# Nanobody design against p53 and DNA damage-regulated protein 1

The target is p53 and DNA damage-regulated protein 1 from Mortierellaceae.

Target sequence: MELVSNLQKRELVAEDILTNKELIVDYDRRRNSNREALSKLKKELSQEKKVWVNLGDMFIKMPKENVEKMIKKDQTTLDEEIADIRETMKQKVVELEQLEGGDGSKSRAFQLKGMK

Starting nanobody, numbered sequentially along the chain: QVQLVESGGGLVQAGDSLRLSCAASGRDSVIRFMGWFRQALGKEREFVAVIRLKNDKTYYTDSVKGRFTISRDNAKNTVYLQMNSLKPEDTAVYYCARLRYPPPPFGGYSGPNAYWGQGTQVTVSS

Predicted starting complex, target first:
């Protein structure tokens, strides 16, 4: 009974680690898209005072400076979130090691330690 | 596995207040934000207010700043939206959400890793 419950707990923790890794990938894609947008605003749209943005149900023209400010704020938020996800992953790897009895060389916890 | 139950909606007059609550159940250790979205008839669902679960940092859409307050209790599984000085423009179905992503700077929130409640109607008459 305890062994079956321990296996279920290990699978859940391992799944959480992998899902957090995928979140970092998604957040990084958003950071890259934001970086490209900032570059475009600075280079290709350097002469524009207002730019079009998609609000989902409409396009609206906004001052370029406001768009840049909002994107830069989003970059700061994403940097903070990625750092926090990485710290969470470290804590979950330790939890998985404890559930596996500390034999990390052959376990999923050992395989997951190298993930960033 | 995650269930969200909203309550507190209703019909009120402009200038009135309402308090929405959302009780969450079920396991999801990768959810990082919780909050409220709304959908007016014929429009896309829009971000209203979100709270970051790690440190209770709050985010509001501009049209509700100063009027709405998001909070949560010590249990960390219930969030509230105190809506003051309600306007007819606030009329919508309000959805509670648990989210893996911060609110985007533009556009509606459309993340595939969100859990949504069924919604509660808020109607503000003039």
């Amino acid at each position: 009974m305890e062994l079956v419950s321990n296996l279920q707990k290990r699978e859940l923790v391992a799944e959480d680690i992998l899902t957090n890794k995928e979140l970092i990938v998604d957040y990084d894609r958003r950071r890259n898209s934001n970086r490209e947008a900032l570059s475009k605003l600075k280079k290709e749209l350097s002469q524009e005072k207002k730019v079009w943005v998609n609000l989902g149900d409409m396009f609206i023209k906004m001052p370029k400076e406001n768009v840049e400010k909002m994107i830069k704020k989003d970059q700061t938020t994403l940097d903070e979130e990625i750092a926090d996800i990485r710290e969470t992953m470290k804590q979950k790897v330790v939890e998985l090691e404890q559930l596996e009895g500390g034999d990390g060389s052959k376990s999923r916890a050992f395989q997951l330690k190298g993930m960033k | 596995q995650v269930q969200l139950v909203e309550s507190g909606g209703g019909l009120v007059q402009a200038g009135d207040s309402l308090r929405l609550s959302c009780a969450a159940s079920g396991r999801d250790s990768v959810i990082r934000f919780m909050g409220w979205f709304r959908q007016a008839l014929g429009k896309e669902r829009e971000f209203v207010a979100v709270i970051r679960l790690k440190n209770d940092k709050t985010y509001y859409t501009d049209s509700v700043k100063g009027r709405f307050t998001i909070s949560r209790d010590n249990a960390k599984n219930t969030v509230y939206l105190q809506m003051n000085s309600l306007k007819p423009e606030d009329t919508a179905v309000y959805y509670c959400a648990r989210l893996r992503y911060p609110p985007p700077p533009f556009g509606g929130y459309s993340g595939p890793n969100a859990y949504w409640g069924q919604g509660t109607q808020v109607t503000v008459s003039s």

All structures and binding effects described here are predictions drawn from computer models, not measurements.

## 1. V30A, F33L, G107F

With V30A and F33L in CDR1 and G107F in CDR3, predicted affinity is far lower than for the starting design, which remains the baseline. The CDR1 edits shrink side chains that rest on target T19 and E81, respectively. G107F adds a ring where glycine skims the target's N54–G56 stretch. The variant has no reliable placement, so the effects cannot be separated.

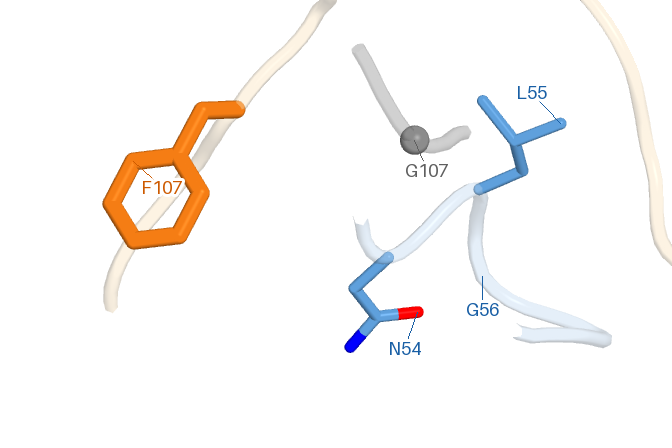
G107F beside target N54, L55 and G56, with the variant overlaid on the earlier pose (old side chain gray, new orange, target blue). In every panel, a dashed line is a polar contact in that particular model; the discussion ignores those that don't recur across predictions.

## 2. R52T, K54H, R100V

Combining R52T and K54H in CDR2 with R100V in CDR3 gives a variant that underperforms badly in silico. In the baseline, R52 forms salt bridges with target E81 and D84, K54 pairs with D84, and R100 lies against target L23 while making a backbone hydrogen bond to Y27. Removing so much positive charge from an acidic site may explain why no credible complex forms.

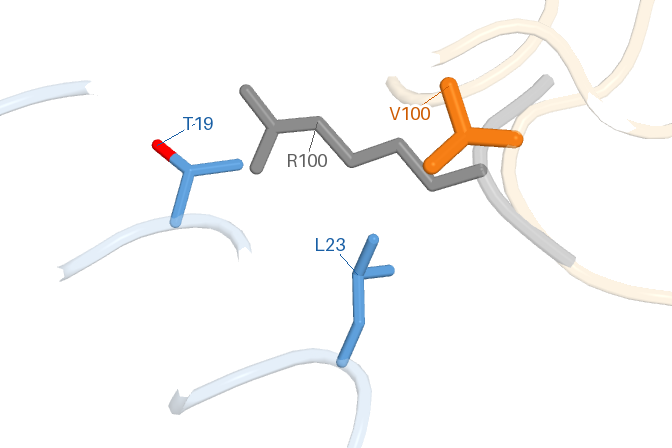
R100V near target T19 and L23.

## 3. V30I, F106L

When V30I is paired with F106L, the modelled interface deteriorates. I30 keeps target T19 and also reaches L23. In CDR3, F106 fills a hydrophobic patch of target V53, M62, V67, M70 and I71, whereas the smaller leucine misses V67 and I71. That loss probably outweighs any gain in CDR1.

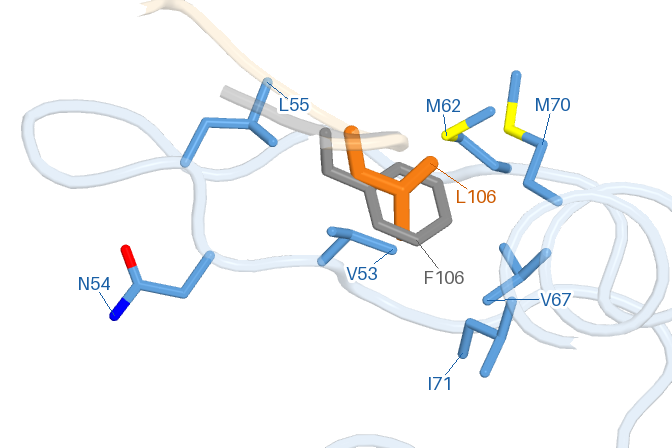
F106L among target V53, N54, L55, M62, V67, M70 and I71.

## 4. S29N, V30T, G107A

This variant carries S29N, V30T and G107A, and its predicted affinity is lower. In CDR1, N29 preserves the hydrogen bond to target D16 and T30 still meets T19. A107 grazes only target L55, and framework E44 now sits close to target D57. Repulsion between these acids could contribute, but no single edit is clearly responsible.

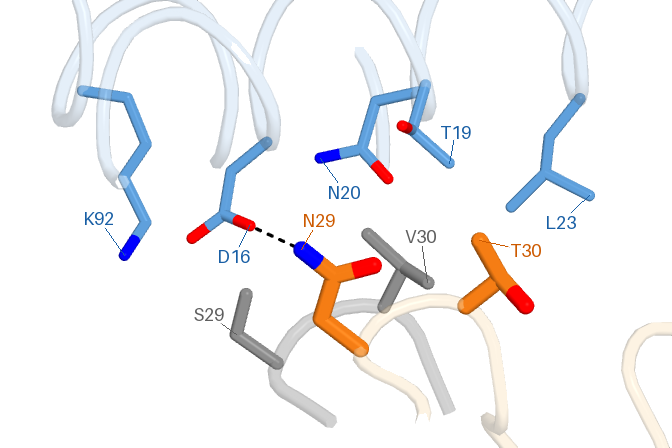
V30T and S29N near target D16, T19, N20, L23 and K92.

## 5. R32L, F33N

The neighbouring CDR1 edits R32L and F33N make the modelled interface deteriorate sharply. Baseline R32 forms salt bridges with target E81 and D84 and leans on I85, while F33 covers E81. Leucine cannot pair with acids and asparagine lacks the broad ring, either of which might be why the variant finds no dependable position.

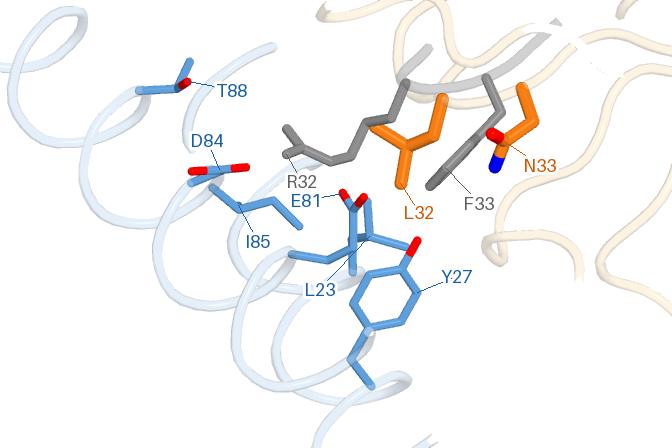
R32L and F33N with target L23, Y27, E81, D84, I85 and T88.

## 6. V30T, G108P

With V30T and the CDR3 edit G108P, the variant outperforms the baseline in silico and replaces it. T30 meets target T19 as valine did. P108 brushes target G56 as well as L55, and binder P102 gains contact with target L78. Proline restricts the backbone and may steady the loop, although its effect is not isolated.

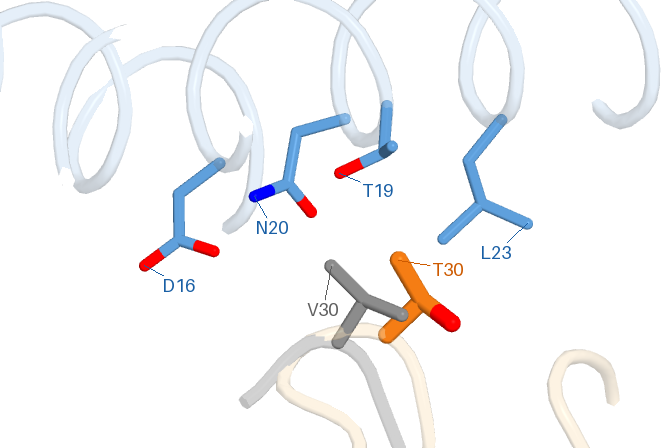
V30T near target D16, T19, N20 and L23.

## 7. P104S, F106W, G107E

P104S, F106W and G107E, all in CDR3, together lower predicted affinity. S104, like proline, hardly meets target R30. The bulkier W106 keeps target V53, M70 and I71 but loses L55, M62 and V67, while E107 lies against target R30. Binder R100 also leaves target L23, P102 leaves Y27, and P103 loses its backbone hydrogen bond to R30, suggesting that the loop seats less well.

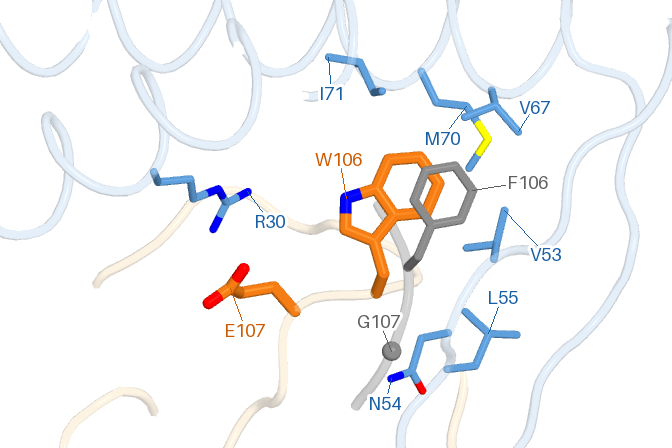
F106W and G107E with target R30, V53, N54, L55, V67, M70 and I71.

## 8. F33W, P105H

After F33W and P105H, predicted affinity is much lower. W33 adds target T77 to its contact with E81. In CDR3, H105 keeps target M70 but trades D74 for K73. New contacts, including a backbone hydrogen bond from F106 to target R30, come with losses: P102's bond to that arginine, R100's contact with L23 and R52's packing against E81. The larger rings may displace their neighbours.

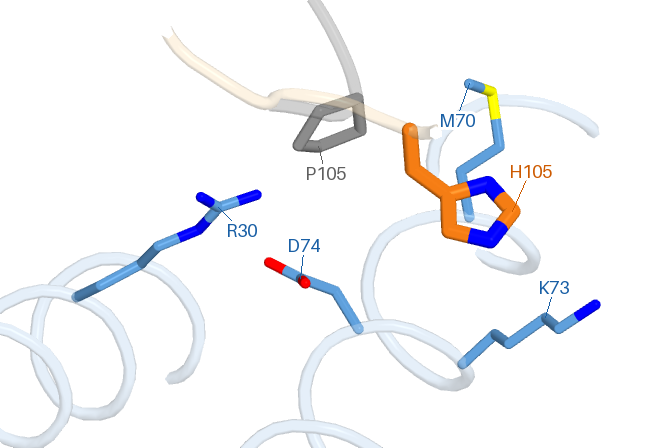
P105H near target R30, M70, K73 and D74.

## 9. T30N, F106L, P108S

The combination of T30N, F106L and P108S underperforms by a wide margin in silico. N30 still meets target T19, but L106 gives up target L55, V67 and I71. S108 only skims L55, and binder R100 loses target L23. Leucine again appears to underfill the hydrophobic patch, and removing proline may loosen the loop.

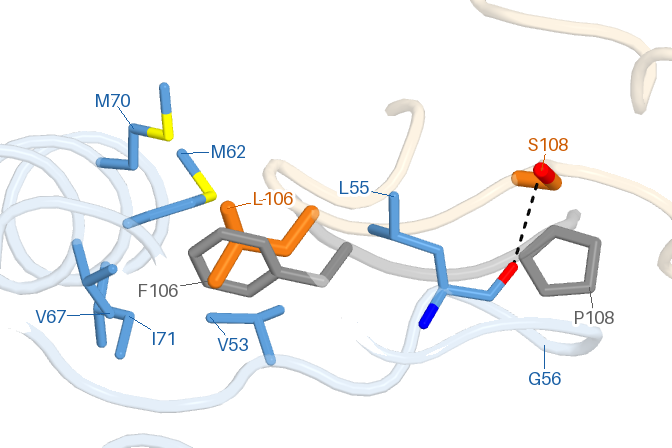
F106L and P108S with target V53, L55, G56, M62, V67, M70 and I71.

## 10. R32G

R32G alone causes a severe deterioration of the modelled interface, leaving no trustworthy arrangement of the complex. Glycine offers nothing to replace the salt bridges to target E81 and D84 or the contact with I85, and it makes the backbone more flexible. This single edit suggests that R32 anchors the baseline pose.

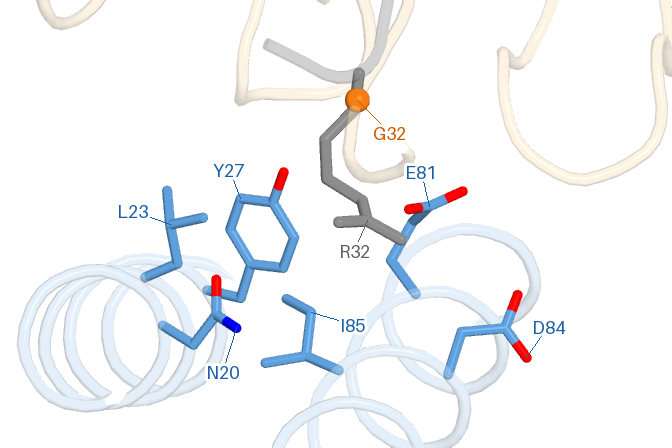
R32G with target N20, L23, Y27, E81, D84 and I85.

## 11. R32H, P105L, F106V

With R32H, P105L and F106V, predicted affinity is about unchanged, and the baseline is kept. The nanobody shifts position: H32 leaves the acids for target L23, L105 moves from M70 and D74 to K73 and T77, and V106 leaves the hydrophobic patch for K73.

CDR1 loses its hold on target D16 and T19, but binder K54 now pairs with D16 and binder K57 with D84. These new salt bridges may compensate, so the result says little about whether the edits suit the original pose.

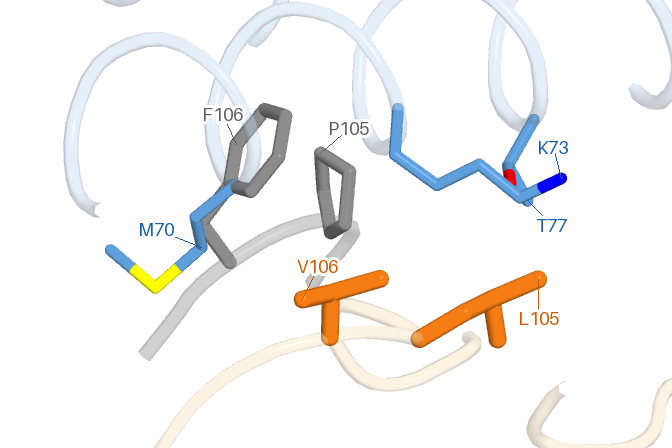
F106V and P105L near target M70, K73 and T77, with the old binder overlaid on the new pose.

## 12. R52Y, P103S, G107L

R52Y, P103S and G107L yield far lower predicted affinity and no convincing binding position. Tyrosine cannot reproduce R52's salt bridge to target E81. Serine relaxes the backbone where P103 hydrogen-bonds to target R30, and leucine adds bulk beside the target's N54–G56 stretch. Any of these could contribute.

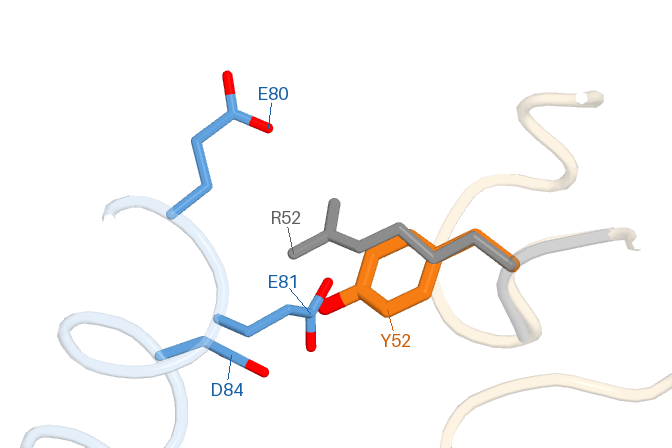
R52Y near target E80, E81 and D84, with the variant overlaid on the earlier pose.

## 13. G107M, N113Y

The CDR3 pair G107M and N113Y underperforms in silico. G107 lightly touches target N54–G56 and N113 lightly touches D26, while neither replacement keeps a consistent target contact. Such small contact changes do not explain the result, though the loop may need glycine's backbone freedom at 107.

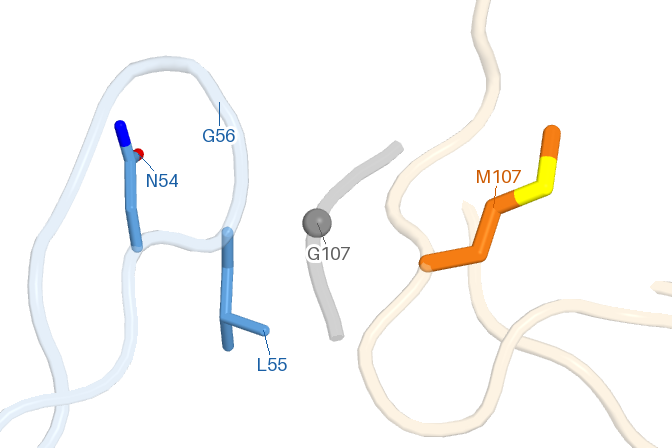
G107M beside target N54, L55 and G56.

## 14. K54R

With K54R as the only edit, the modelled interface improves, and this variant becomes the baseline. Arginine retains the salt bridge to target D84 and also rests against and hydrogen-bonds to T88, plausibly thanks to its longer reach and broad guanidinium group. Binder R32 gains target L23 and a hydrogen bond to Y27, and R52 shifts its packing from E81 to D84. The gain comes despite S29 losing its bond to target D16 and T30 easing off T19.

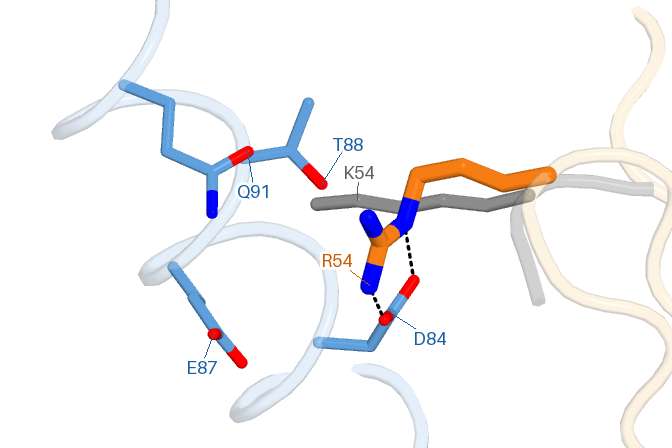
K54R with target D84, E87, T88 and Q91, with the old binder overlaid on the new pose.

## 15. T30I, N55D, Y101L

T30I, N55D and Y101L give higher predicted affinity, and all are carried forward. Where T30 only grazed target T19, I30 sits against T19, N20 and L23, and S29 regains its bond to D16. In CDR2, D55 has no lasting contact, whereas N55 brushed target D84, a residue that R52 now also lets go. In CDR3, L101 stays against target D26 and Y27 without tyrosine's hydrogen bond to D26.

Isoleucine's wider coverage is a plausible source of the gain. It is not isolated, however, and I30 also appears in the weaker variant 3, alongside F106L.

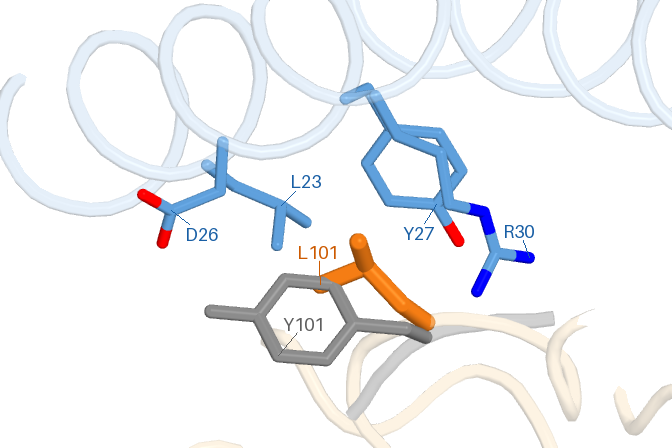
Y101L near target L23, D26, Y27 and R30.

## What the predictions favor

Variant 15 is the best design overall, with a confidently modelled interface and far higher predicted affinity than the start. It carries V30I, K54R, N55D, Y101L and G108P.

Final sequence: QVQLVESGGGLVQAGDSLRLSCAASGRDSIIRFMGWFRQALGKEREFVAVIRLRDDKTYYTDSVKGRFTISRDNAKNTVYLQMNSLKPEDTAVYYCARLRLPPPPFGPYSGPNAYWGQGTQVTVSS

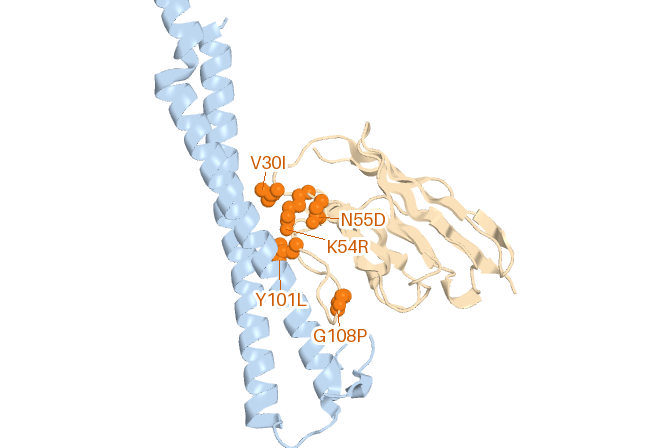
The final complex, with the target pale blue, the binder pale orange and side chains that differ from the start as orange spheres.

The predictions favor positive charge facing the target's acidic helix. In the final model, binder R32 pairs with E81 and D84, R52 with E80 and E81, and R54 with E81, which F33 also covers. Single edits support the arginines at 32 and 54, while evidence for R52 comes only from combinations.

The target's hydrophobic patch around V53, M62, V67, M70 and I71 appears best suited to phenylalanine at binder position 106, since leucine and tryptophan both cover less of it. Along the target's D16–R30 helix, the final design uses S29 for hydrogen bonding, nonpolar I30 and L101 for packing, and backbone hydrogen bonds from R100 and P102. A proline-rich CDR3 that includes P105 and P108 and retains G107 is also favored.

For this pose, the predictions argue against removing the CDR1 and CDR2 positive charges, replacing F33 or resizing F106. They also discourage a side chain at 107, although that position is never edited alone.